# Reshaping a minibinder's contacts with a RelE/ParE family toxin

The surface covered by this binder consisted of the target's N-terminal segment and neighbouring helices, where exposed backbone and hydrophobic side chains lay among positive charges. The target was a RelE/ParE family toxin from a type II toxin-antitoxin system of Gammaproteobacteria, and the binder was a helical protein of 87 residues. All structures and binding effects described here were computed rather than measured.

Target sequence: MVVWTPRARDDLKAIHDYIAQDAPINAKKVTRDILSKAATLVDLPPLASKVVREVNDESLREISIHSWRIIYHLRDQQIYIITLVHKRRMLTPEDF

Starting binder: SWKEAAELVIFAMETIMLGTEKQQKRASEEFSDDMMNKAINAAGVLFGKGGKETPEEARRIMQKFLSDEEIERVVEFAAEVLKEENQ

Here is the predicted structure of the unmutated complex.
Amino acid sequence: MVVWTPRARDDLKAIHDYIAQDAPINAKKVTRDILSKAATLVDLPPLASKVVREVNDESLREISIHSWRIIYHLRDQQIYIITLVHKRRMLTPEDF
Amino acid sequence: SWKEAAELVIFAMETIMLGTEKQQKRASEEFSDDMMNKAINAAGVLFGKGGKETPEEARRIMQKFLSDEEIERVVEFAAEVLKEENQ
Repeated sequence: MVVWTPRARDDLKAIHDYIAQDAPINAKKVTRDILSKAATLVDLPPLASKVVREVNDESLREISIHSWRIIYHLRDQQIYIITLVHKRRMLTPEDF
Repeated sequence: SWKEAAELVIFAMETIMLGTEKQQKRASEEFSDDMMNKAINAAGVLFGKGGKETPEEARRIMQKFLSDEEIERVVEFAAEVLKEENQ
């Protein structure tokens, strides 16, 4: 099971609402694609995802869909979705 | 049908994650964080099937994460939210 943190849920709503201003159908599609991509993490081999480039921690990983990075933490064999960020945004220690 | 239940589970997940502040508060009063995460995971797998799953596949996907009682509670929550949106 993949655990969505409160921050990750808020990020998803922010992404949806931002896109929905001009493209409500696309906002729903992007949201569904993010959720579906995150659901694949339980079966993902380690080589199919990247260690987050901004941090030197192999347990902090990412996958991408559209222009969005899904940032997750692998802890005690549990997957936690930490945040969703645009591919052009640099992560900082405050994001963790 | 199990396909209709799957659609309502998806709607409940969308309410949990994308709903108004009032709807999200209602969801957190109805469901524990664990149960909300179960619904979110079930919906995510269903989205990955692209609507092509059979009713039996939809049942198996939902039951992987949720008991039959939990599915019923989620479906009832979705039905109540839909009823209120039509007022």

Each step made one change to the incumbent, the best binder so far, and was judged against it.

## Helix 3 and the target's N-terminus

The first step, N37->Q in the binder's helix 3, was predicted to bind better. Asparagine had rested against target V3 and hydrogen bonded to the backbone of target W4. Glutamine kept both interactions and also packed against W4, probably thanks to its extra methylene, while binder L18 gained contact with target L12. This variant became the incumbent, and Q37 was carried forward.

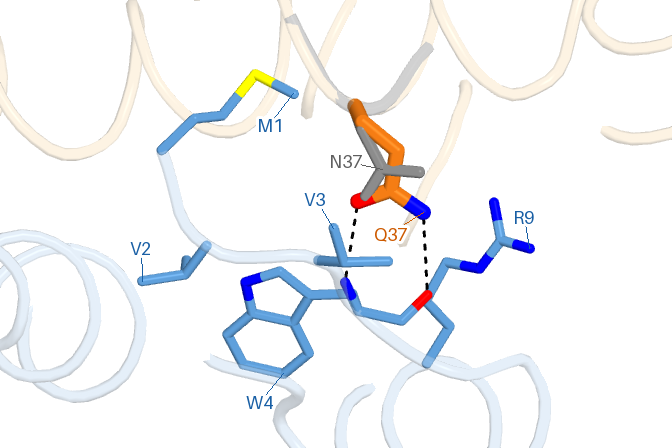
N37->Q, with the old side chain in gray, the new one in orange, and target residues including V3 and W4 in blue. These views use one predicted model apiece and draw its polar contacts as dashes; only those that persist from model to model count as bonds in the text.

One turn along, N41->L weakened the modelled interaction. Leucine preserved the packing on target M1 and V2 and reached target V42, but could not reproduce asparagine's hydrogen bond to the V2 backbone. Contacts shifted elsewhere too, with binder I40 leaving target W4. The new contacts apparently did not repay the losses, so N41 stayed.

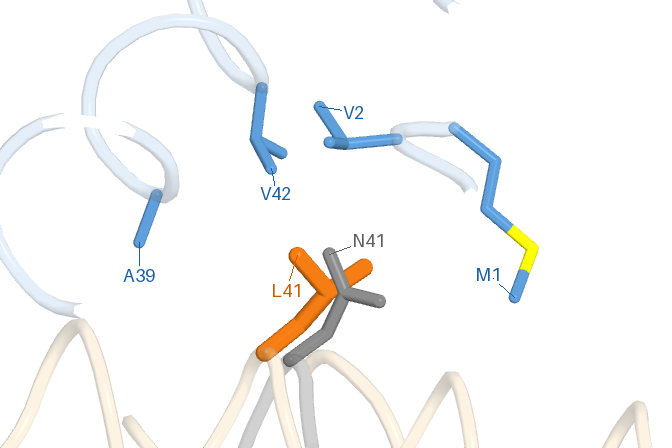
N41->L beside target M1, V2, A39 and V42.

With I40->F, also in helix 3, computed binding stayed about the same. The ring lay against target W4, as isoleucine had, and additionally touched target R9. There seemed to be room for a larger hydrophobic group but no reward for it, and the incumbent stood.

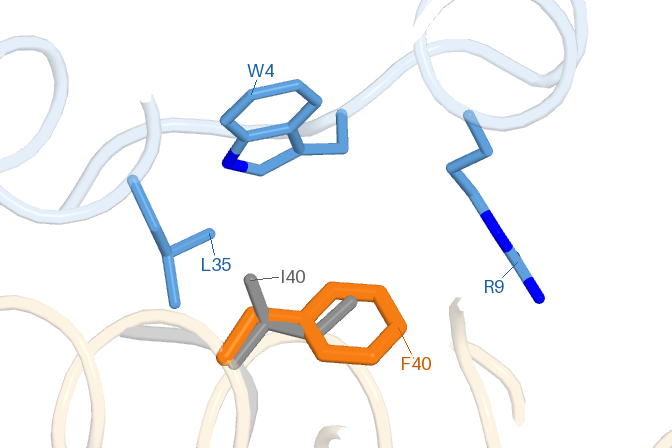
I40->F with target W4, R9 and L35.

## Helices 1 and 3 across the target's face

Shortening an acid in helix 1, E14->D, made little difference to predicted binding and was not adopted. Aspartate maintained glutamate's salt bridges to target K28 and R32 while other contacts rearranged, suggesting that either length could serve this basic patch.

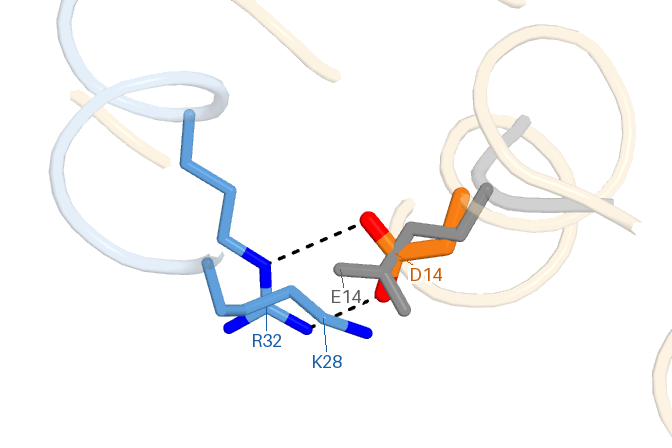
E14->D with target K28 and R32.

The calculation was indifferent to M35->L in helix 3. Neither side chain made a lasting contact with the target, which probably explains the result, and methionine remained.

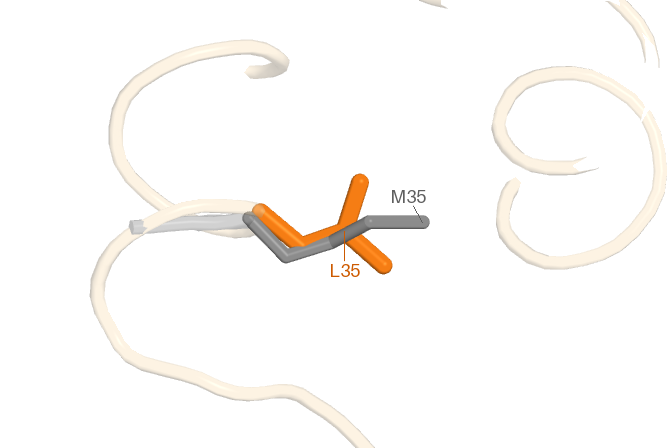
M35->L, with no target residue near enough to be drawn.

The N41->S variant was predicted to bind far more weakly. Serine still hydrogen bonded to the backbone of target V2, but lost asparagine's packing against M1 and V2. Binder Q37 also stopped packing on target W4, and binder F65 left target M1. The hydrogen bond alone appeared insufficient to seat this end of the target.

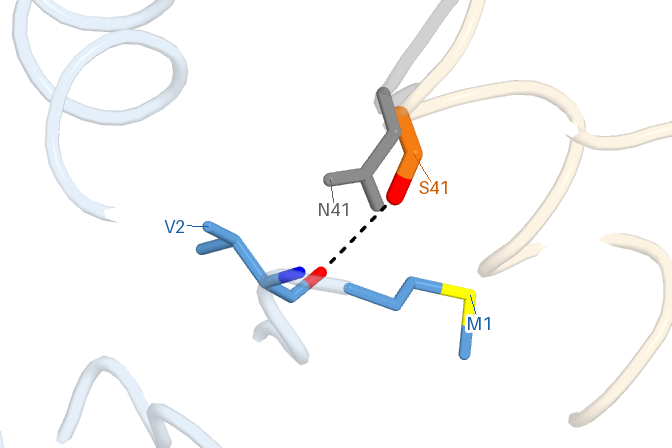
N41->S next to target M1 and V2.

Lengthening an acid in helix 3, D33->E, left the modelled interaction essentially unchanged. Both carboxylates paired with target R9, so the extra reach seemed to add nothing, and D33 was retained.

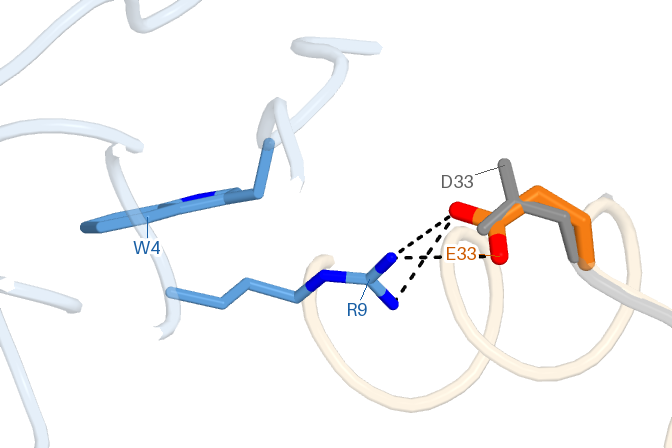
D33->E with target W4 and R9.

Farther along helix 3, F47->R was disfavored by the calculation. Phenylalanine had lain against target R32 and L35. Arginine kept only the R32 contact and placed its own positive charge beside it, making repulsion a likely cost. Binder L18 also lost touch with target T31.

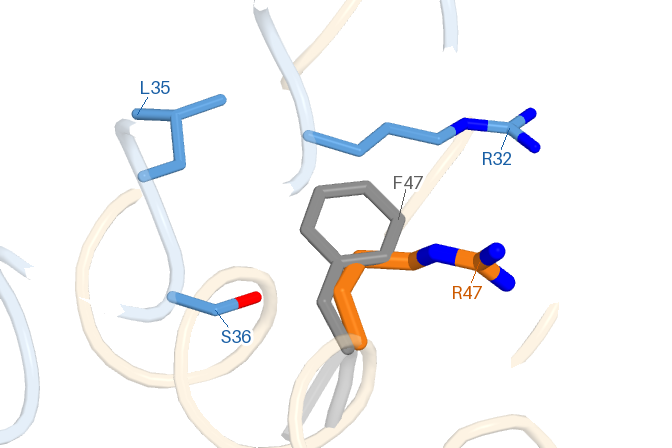
F47->R near target R32, L35 and S36.

Computed binding went down sharply with Q37->L. Glutamine had packed against target V3 and W4 and bonded to the W4 backbone, whereas the leucine variant could not be placed reliably on the target. Its contacts were therefore unknown, although the lack of a hydrogen-bonding side chain was a plausible cause.

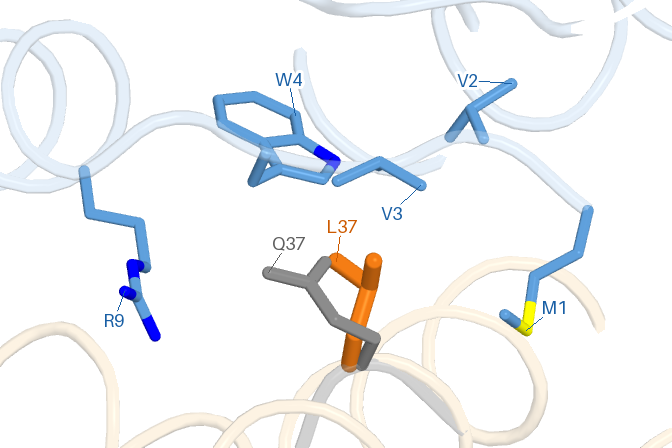
Q37->L laid onto the incumbent's pose, with target residues including V3 and W4.

The next step, D34->E in helix 3, was predicted to bind about as well as the incumbent, which stayed in place. Aspartate had only grazed target M1 and glutamate found no steady partner, as might be expected at the edge of an interface.

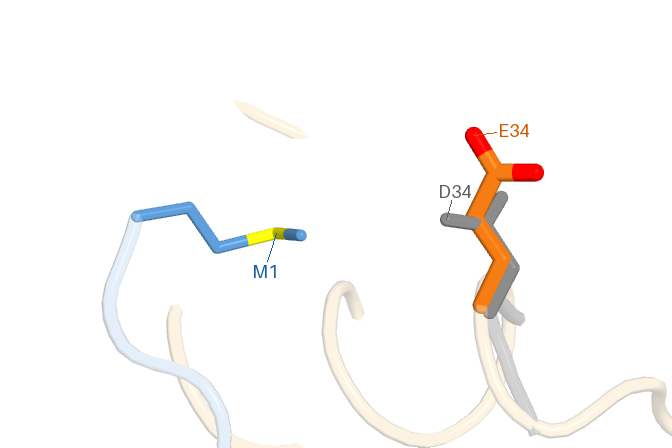
D34->E near target M1.

## The loop after helix 1

With G19->W, the modelled interaction became much weaker. The glycine backbone had hydrogen bonded to target K13, which tryptophan merely brushed. In helix 1, binder M13, M17 and L18 lost their packing on target L35, W4 and L12, respectively. Glycine permits backbone shapes that other residues resist, so a bulky replacement may have distorted the loop and shifted the adjoining helix.

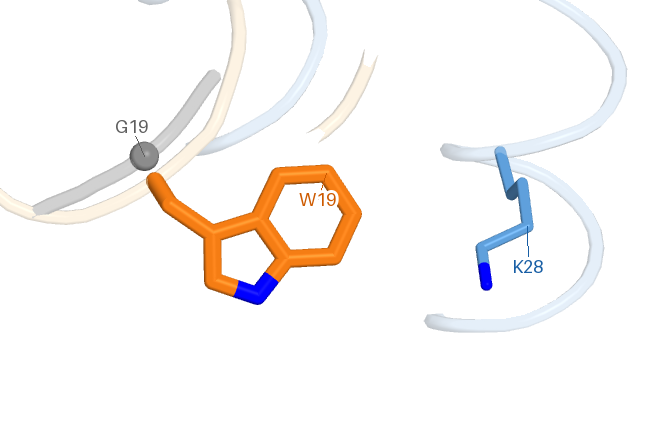
G19->W with target K28.

## Along the contact face of helix 3

The change I40->Q lowered computed binding. Glutamine kept isoleucine's contact with target W4, reached target L35 and hydrogen bonded to target R9. However, binder M17 traded its packing on W4 and R9 for L35, which binder M13 no longer touched. Since phenylalanine had been tolerated here, polarity seemed likelier than size to have disturbed this hydrophobic cluster.

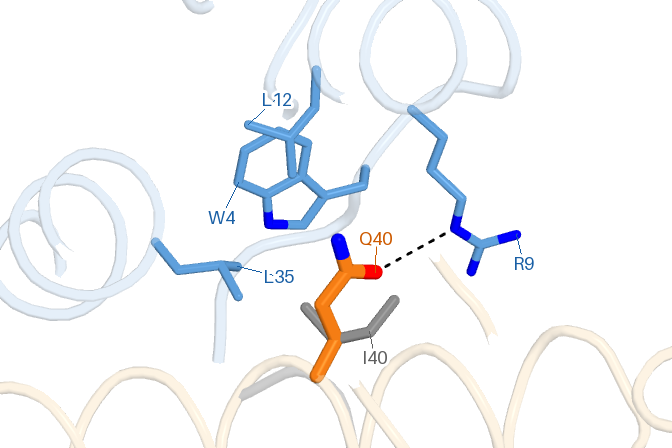
I40->Q among target W4, R9, L12 and L35.

The N41->W variant was predicted to bind worse. Tryptophan packed against target V2 and A39 and bonded to the A39 backbone, giving up target M1 and the V2 backbone bond. Binder I40 also lost target W4. Together with leucine and serine, this suggested that asparagine's advantage lay in combining close packing with that particular hydrogen bond.

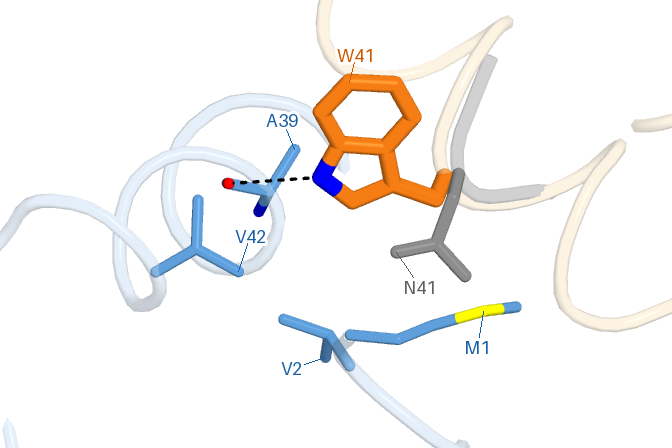
N41->W beside target M1, V2, A39 and V42.

The calculation disfavored K38->N. Both side chains made only glancing contact with target M1, so their own contacts did not explain the result. The effect may have been indirect, because binder N41 and F65 lost their packing on target M1, as did binder Q37 on target W4.

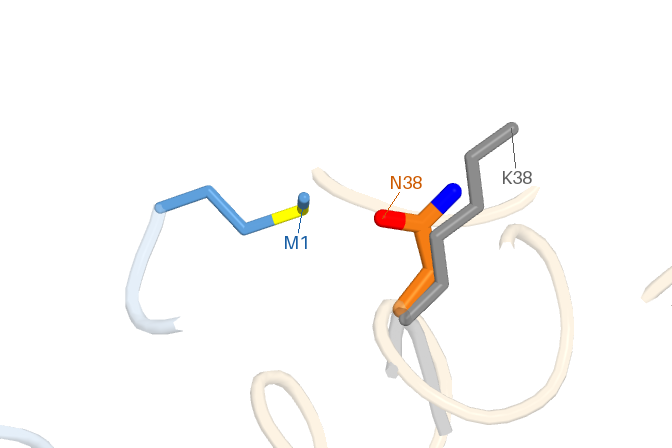
K38->N near target M1.

After Q37->S, the design was predicted to bind more weakly. Serine preserved the bond to the backbone of target W4 but lacked glutamine's packing on V3 and W4, and binder L18 lost target L12. As at binder position 41, a small polar group seemed to do only part of the job.

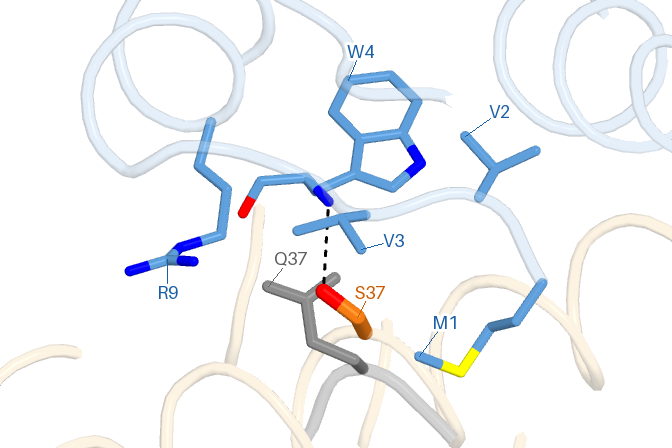
Q37->S with target residues including V3 and W4.

At the same position, Q37->K was strongly disfavored by the calculation. Lysine still touched target V3, but both the packing and the backbone bond with W4 disappeared. So did the salt bridge between binder D33 and target R9, perhaps upset by the added positive charge. The incumbent kept Q37.

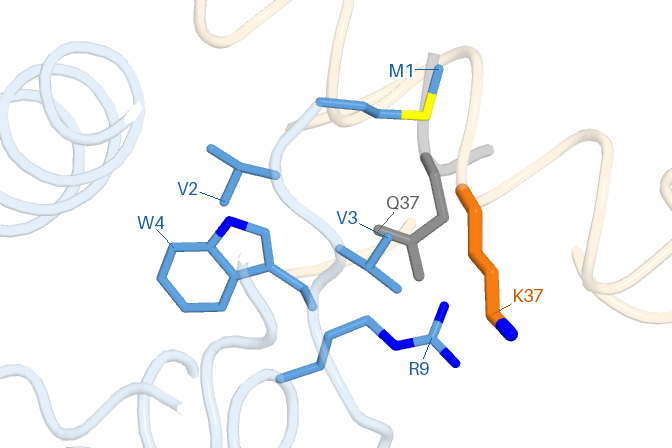
Q37->K with target residues including V3, W4 and R9.

With F47->V, computed binding went up. Valine maintained phenylalanine's contact with target R32 and exchanged target L35 for S36. A compact, uncharged side chain may have fitted this helical surface more comfortably, although the contacts alone did not settle why. This variant became the incumbent.

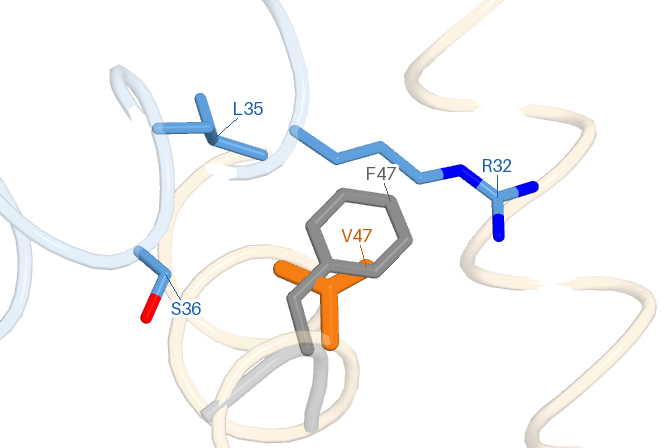
F47->V near target R32, L35 and S36.

## The whole interface

The best design overall combined N37->Q and F47->V, and was predicted to bind far more tightly than the starting binder, with a confidently modelled interface.

Final binder: SWKEAAELVIFAMETIMLGTEKQQKRASEEFSDDMMQKAINAAGVLVGKGGKETPEEARRIMQKFLSDEEIERVVEFAAEVLKEENQ

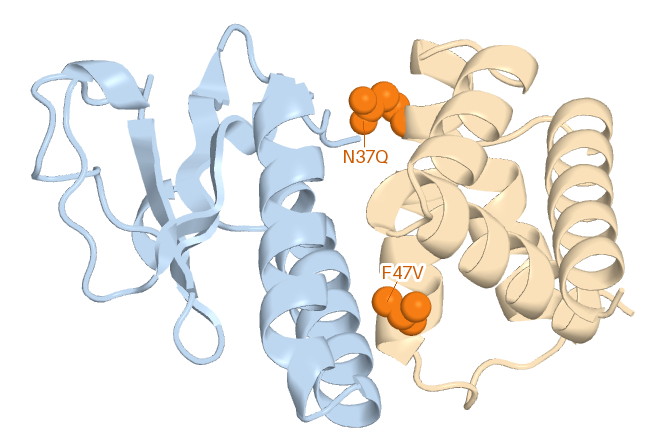
The final complex, with the target in pale blue, the binder in pale orange, and the side chains from N37->Q and F47->V as orange spheres.

Against this target, the predictions favored amides that both packed against the N-terminal segment and hydrogen bonded to its backbone: binder Q37 at target W4, and binder N41 at target V2. They also favored a hydrophobic residue at binder position 40, compact valine at 47, lysine over asparagine at 38, and glycine over tryptophan at 19. Either acid served at binder positions 14 and 33, opposite the target's basic residues. Binder M13, M17, L18 and F65 supplied further hydrophobic packing, though they were never varied.

The calculations argued against positive charge at binder positions 37 and 47, polar glutamine at 40, and bulk at 19. They also consistently disfavored replacing the amides at 37 and 41 with side chains that kept only the packing or only the original backbone hydrogen bond.